Researcher: The target is a predicted SnoaL-like aldol condensation-catalyzing enzyme from Streptomyces.

Target sequence: MSSHQVHFVSEYLETVWNQGQTDLADKYLAADLIQHNPNLPDGREPLVEFIKGFRKQLPDARFEIKRAASSGELVFVHTHFRATATDRGSVVVEIFRLEGGLIVEHWDVRDEIPETTVSGHDVV

Starting minibinder: MKPVYNENGKLVAEIYDDFSSEEIKVEYKDGEVYVKFYEKYFIIEIIFDKDGKFIKVEILRRKR

The two are predicted to dock like this:
Amino acid sequence: MSSHQVHFVSEYLETVWNQGQTDLADKYLAADLIQHNPNLPDGREPLVEFIKGFRKQLPDARFEIKRAASSGELVFVHTHFRATATDRGSVVVEIFRLEGGLIVEHWDVRDEIPETTVSGHDVV
Amino acid sequence: MKPVYNENGKLVAEIYDDFSSEEIKVEYKDGEVYVKFYEKYFIIEIIFDKDGKFIKVEILRRKR
């Protein structure tokens, strides 16, 4: 059960986000998906439209899956996101709630690796 | 897969790290369970309460 949930979510990220196969979104996402990322819409169809635009704007963008965990209905995926091949990127932790074999709810938490300043000190 | 139990022996989470050599720790604070994924620039904490309910994810910056 839990390993199937982690594989299912990993397949979703690779297929729909990394490869842009948005025509397969019905396999993974509930029609009434609840979204907690303020920059993403509720619902499968509006999210598919967002992903299409995202792939056009950033054709080389990729979420590299590092680790995962599951707890009850929740799956946590530790990823490294790069917008372009040369981007240092950011850490993104994806959080999905699964119900009835579909993703029904999504959150994420992220941070970016700041660039080294001219002086060599961190920006924070 | 690595199971995570709280101090009462209840299964709280299962960790999947088959392709990572980076450190993972489980810590306990005031009955809460912290699943900590270490990597080069960050420590990722997945936090569960004393009853095994998910509280939040935190991302902490490391200095090297």

Modeller: All structures and binding outcomes here are computed, not measured.

Researcher: What do F37->I and I46->T do in binder strands 4 and 5?

Modeller: They bring a large predicted loss. Originally, F37 rests against target R67 and H78, and I46 against target F76. The variant cannot be placed reliably. Shrinking one hydrophobic side chain and making another polar may undermine the interface, but their effects cannot be separated.

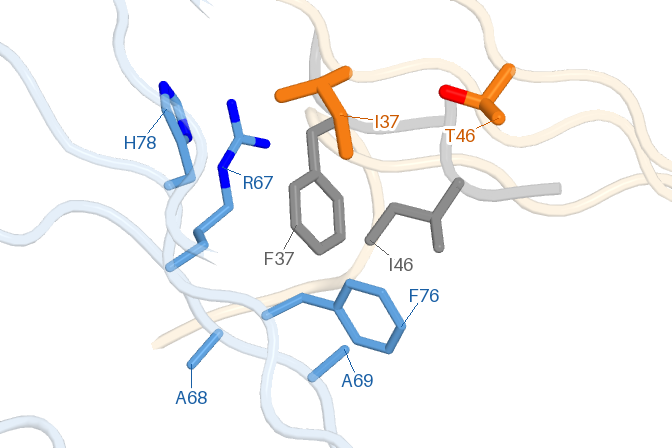
F37->I and I46->T are overlaid on the earlier pose, with old side chains gray, new ones orange, and target residues including R67, F76 and H78 blue. Dashes in these pictures mark polar contacts in a single prediction; the text goes by what most predictions agree on, which may be fewer bonds.

Researcher: What about Y16->W in binder strand 2?

Modeller: Predicted binding is essentially unchanged, so tyrosine stays. Both rings lie against target S2, S3, V6 and A68, and the backbone pairing with A68 persists. Tryptophan adds target A69 and trades a hydrogen bond to S3's backbone for one to S70, apparently an even exchange.

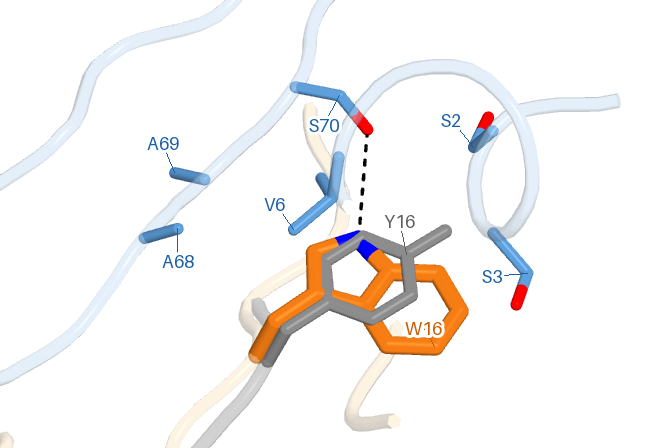
Y16->W is shown with target S2, S3, V6 and A68 to S70.

Researcher: And F37->Y in the binder?

Modeller: It is expected to hurt badly. The ring keeps target R67 but leaves H78. Binder S20, E23 and I24 also lose R67, although E39 gains a salt bridge to it. The added hydroxyl may disturb the fit around that arginine.

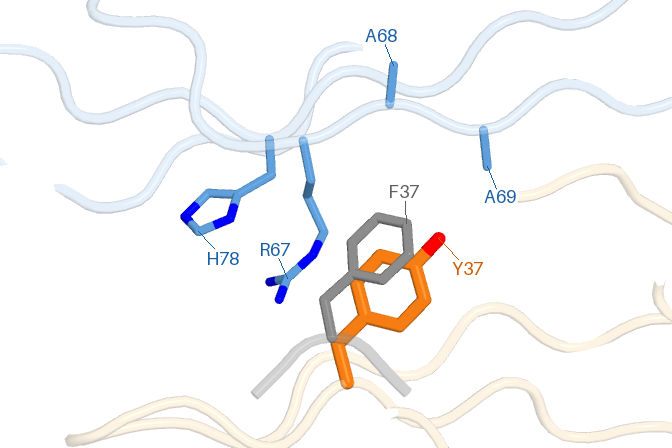
F37->Y appears beside target R67 and H78.

Researcher: How does F48->V fare in binder strand 5?

Modeller: The predicted loss is large. Phenylalanine lies against target S71 and F76, whereas valine only grazes S71, probably lacking the reach to cover F76. Contacts around target R67 also rearrange, and new salt bridges from binder D17 and E39 do not compensate.

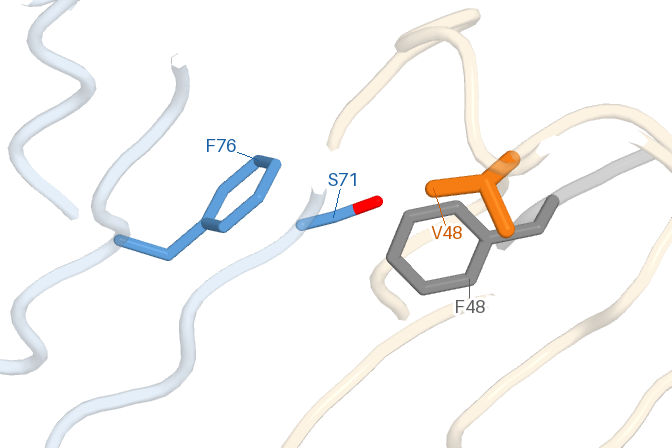
F48->V is drawn with target S71 and F76.

Researcher: Suppose the binder takes Y38->K in strand 4 and V57->I in strand 6?

Modeller: That is predicted to impair binding severely. Position 38 loses its backbone hydrogen bond to target R67. V57 sits on a hydrophobic patch of target F76, V93, I95 and V109, and isoleucine, though larger, loses F76. Either replacement could be responsible.

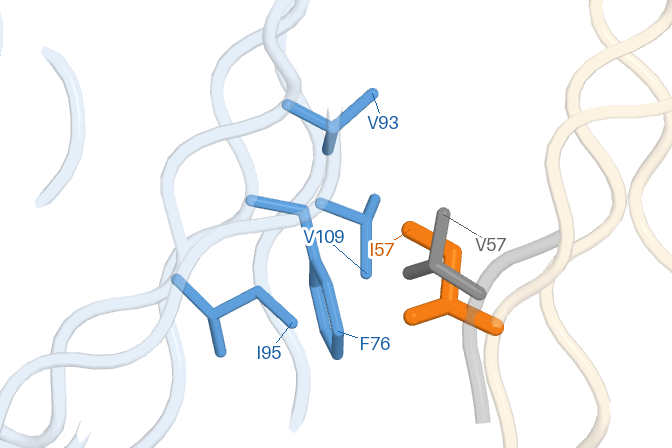
V57->I is shown against target F76, V93, I95 and V109.

Researcher: What does binder V57->W do alone?

Modeller: It gives a large predicted loss. Where valine nestled into that hydrophobic patch, tryptophan leaves the binder with no dependable placement. Its double ring is probably too bulky for the space.

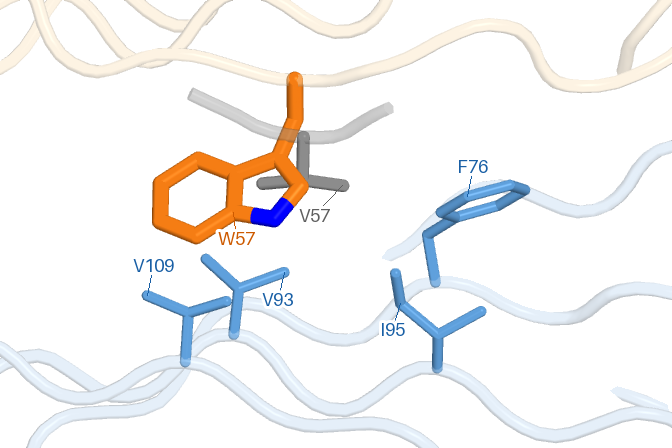
V57->W appears with target F76, V93, I95 and V109.

Researcher: And E22->I, in a binder loop, with V57->E?

Modeller: Together they are expected to hurt greatly. The bound arrangement becomes uncertain, so only the old contacts offer clues. Isoleucine cannot form E22's salt bridge to target R67, and glutamate at 57 would bring a charge onto a nonpolar surface, which is usually costly.

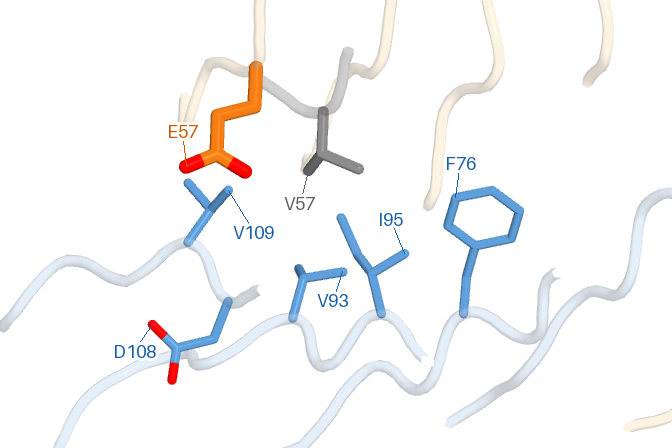
V57->E is overlaid on the earlier pose near target F76, V93, I95, D108 and V109.

Researcher: What happens with I59->L in binder strand 6?

Modeller: It is predicted to improve binding, and this variant becomes the current lead. Leucine keeps target V91, V109 and R110, giving up V93 and reaching D111. Binder F42 also gains target E112 and P114. Moving the side chain's branch point may let this edge settle more snugly while staying hydrophobic.

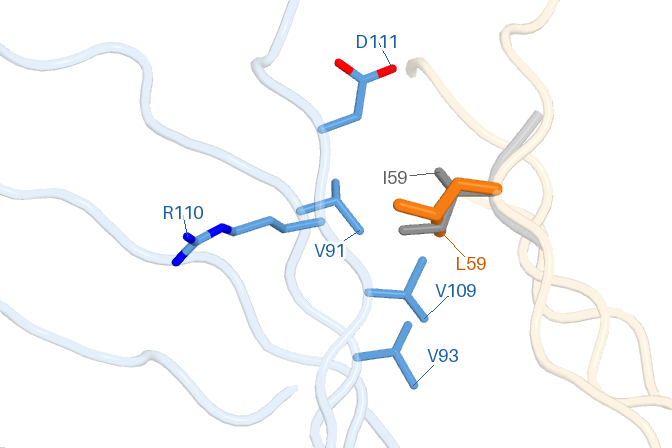
I59->L is drawn with target V91, V93 and V109 to D111.

Researcher: On that background, what about I15->F in binder strand 2?

Modeller: A large loss is predicted. Isoleucine only brushes target A68 and A69, while phenylalanine presses against A69. However, binder S20 and Y38 lose their contacts with target R67, so accommodating the ring may unsettle other parts of the interface.

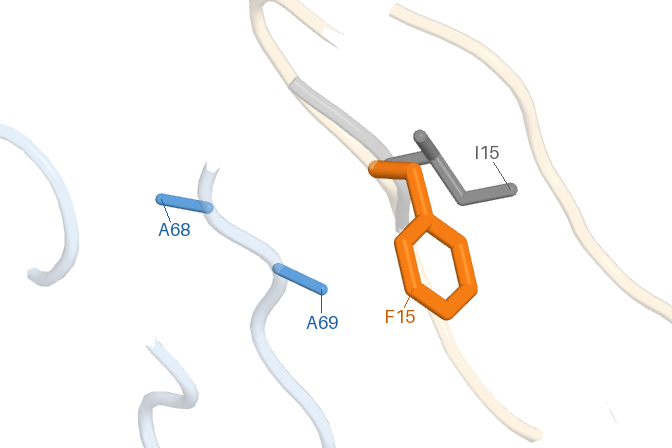
I15->F appears beside target A68 and A69.

Researcher: How about D17->T, in a binder loop, with F37->I?

Modeller: This pair is expected to hurt. Threonine keeps little of D17's contact with target R67. In the current lead, F37 spans target R67, A68 and H78, but isoleucine reaches only R67. The missing ring is a plausible cause, though not isolated here.

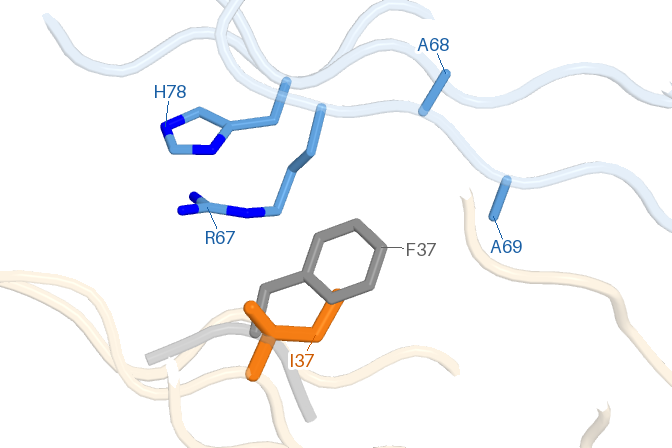
F37->I is shown with target R67, A68, A69 and H78.

Researcher: And binder F37->L with E39->L in the nearby loop?

Modeller: They are predicted to impair binding sharply. L37 merely skims target R67, while L39 retains glutamate's contact with target H78. Binder S20, E22 and Y38 lose R67, although D17 gains a salt bridge to it. Hydrophobicity alone seems insufficient in this region.

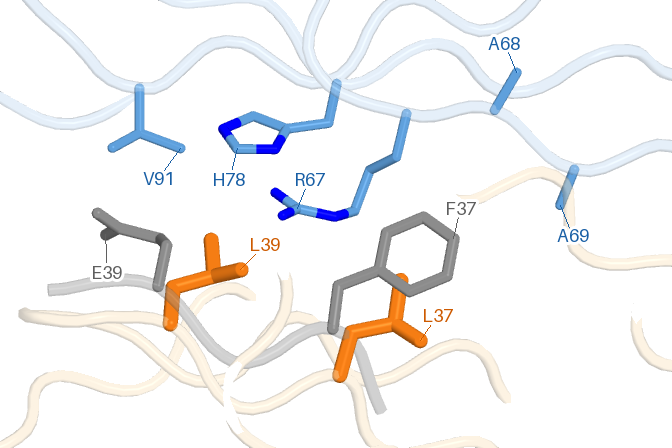
F37->L and E39->L appear with target R67, H78 and V91.

Researcher: What do A13->L in binder strand 2 and K40->E in a loop do?

Modeller: They give a predicted gain and join L59 in the current lead. Alanine hardly reaches target S70 and S71, whereas leucine settles against A69 and F76, plausibly burying more nonpolar surface. Binder S20 gains a hydrogen bond and E39 a salt bridge to target R67, though F37 loses target H78. Position 40 makes no lasting contact before or after, but its charge reversal could matter, so neither replacement earns sole credit.

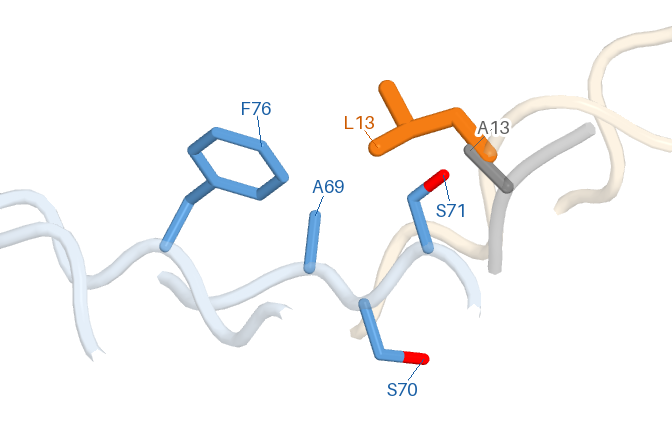
A13->L is drawn with target A69, S70, S71 and F76.

Researcher: What about F42->Y in binder strand 5, with V57->F?

Modeller: The result is a large predicted loss. Tyrosine keeps target V91 and D111 and hydrogen-bonds to E112's backbone, but no longer covers I113 and P114. F57 loses target F76. Poorer nonpolar fit at either site may outweigh the new bond.

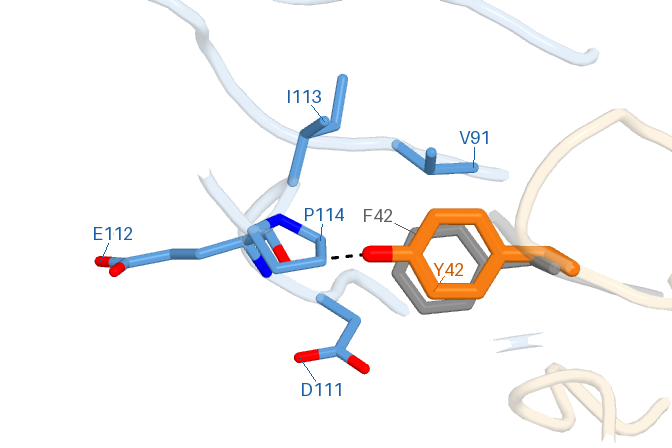
F42->Y is shown with target V91 and D111 to P114.

Researcher: And E14->Q with I15->V in binder strand 2?

Modeller: They are predicted to impair binding. Glutamine keeps the hydrogen bond to target S2 and the backbone pairing with S70, but loses the additional bond to S70. Valine, like isoleucine, scarcely meets target A68 and A69. Binder E39's salt bridge to target R67 also disappears, so lost polar contacts may explain the result.

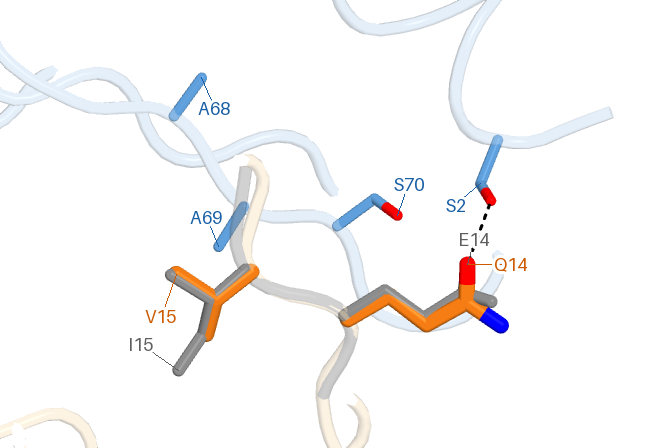
E14->Q and I15->V appear with target S2 and A68 to S70.

Researcher: How does the binder fare with Y16->D and L59->Y?

Modeller: They are expected to hurt considerably. Aspartate keeps target V6 and A68 but loses S2 and S3. Y59 reaches beyond leucine's contacts, hydrogen-bonding to target H78 and the backbone of V92 and V93, while bonds to target S70, R67 and R88 vanish elsewhere. The cost could come from removing a ring at 16, fitting one in at 59, or both.

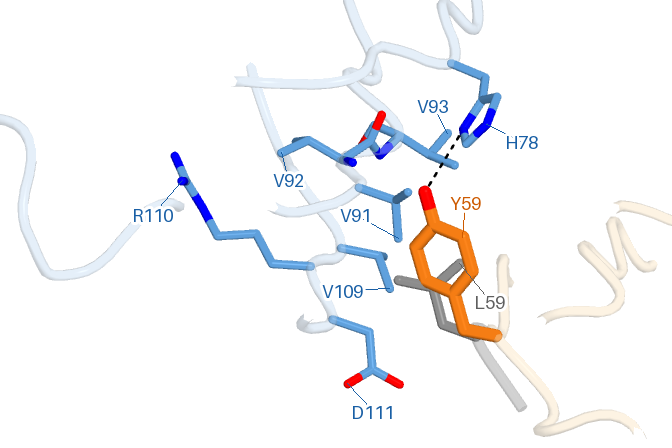
L59->Y is drawn with target H78, V91 to V93 and V109 to D111.

Researcher: What about binder V57->A?

Modeller: That is a predicted loss. Valine covers target F76, V93, I95 and V109, while alanine only brushes I95 and V109. Its lone methyl group probably leaves the patch underfilled.

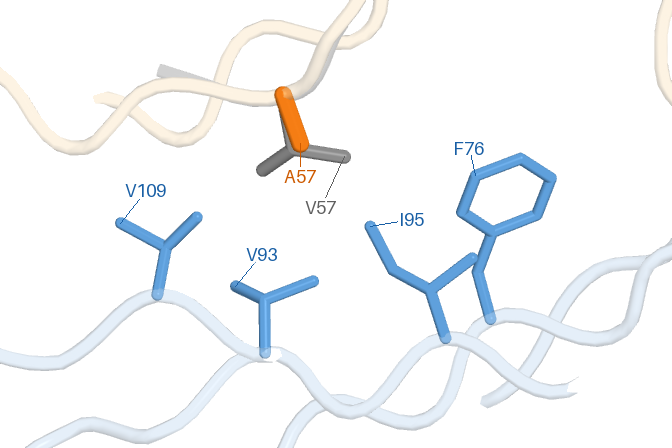
V57->A is shown with target F76, V93, I95 and V109.

Researcher: And V33->T in binder strand 4?

Modeller: Predicted binding stays about level, and valine is retained. Neither side chain engages the target consistently, which may explain the tolerance. Elsewhere, binder F54 gains target I95, while binder Y41 and F42 lose contacts with target R88 and E112, respectively.

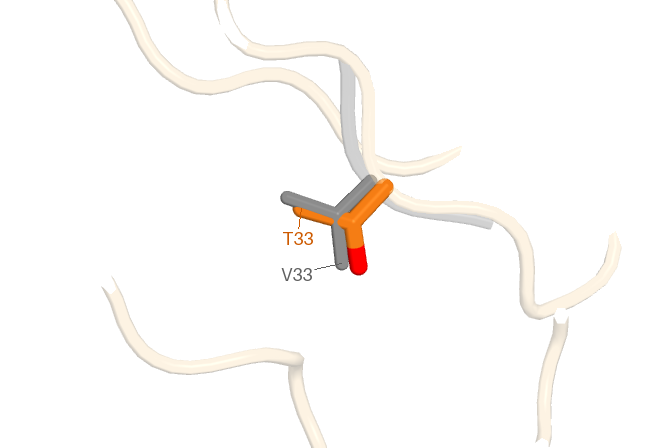
V33->T is shown with no target residue close enough to draw.

Researcher: Which design comes out best overall?

Modeller: The current lead, carrying A13->L, K40->E and I59->L. It is predicted to bind better than the start, and its interface is modelled with confidence.

Final sequence: MKPVYNENGKLVLEIYDDFSSEEIKVEYKDGEVYVKFYEEYFIIEIIFDKDGKFIKVELLRRKR

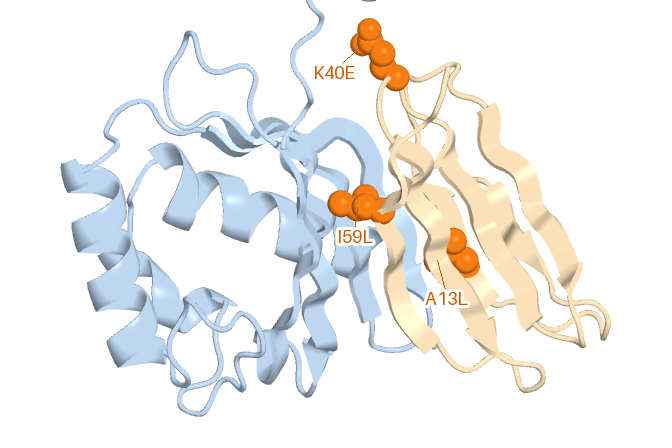
The final complex shows the target in pale blue and the binder in pale orange, with A13->L, K40->E and I59->L as orange spheres.

Researcher: What does this target want from a binder?

Modeller: The predictions favor closely fitted hydrophobic side chains across the target's strands. Binder L13, I46, F54 and V57 gather around target F76, with F48 beside target S71. Valine suits 57, where alanine seems too small and tryptophan too large. Leucine is preferred to isoleucine at 59, and phenylalanine to valine at 48. Binder F42 covers the target's I113 and P114 loop.

Around that core, they favor backbone pairing from binder E14 and Y16 to target S70 and A68, with either tyrosine or tryptophan at 16 against the target's helix. Near target R67, the preferred binder arrangement is phenylalanine at 37, a hydrogen bond from S20 and a salt bridge from E39.

They argue against tyrosine at binder position 37 and phenylalanine at 15. Aliphatic residues at 37 and negative charge at 16 or 57 also look unfavorable, though that evidence comes only from paired replacements. Extra contacts are worth weighing against whatever they displace, since several variants gain a hydrogen bond or salt bridge and are still predicted to bind far less well.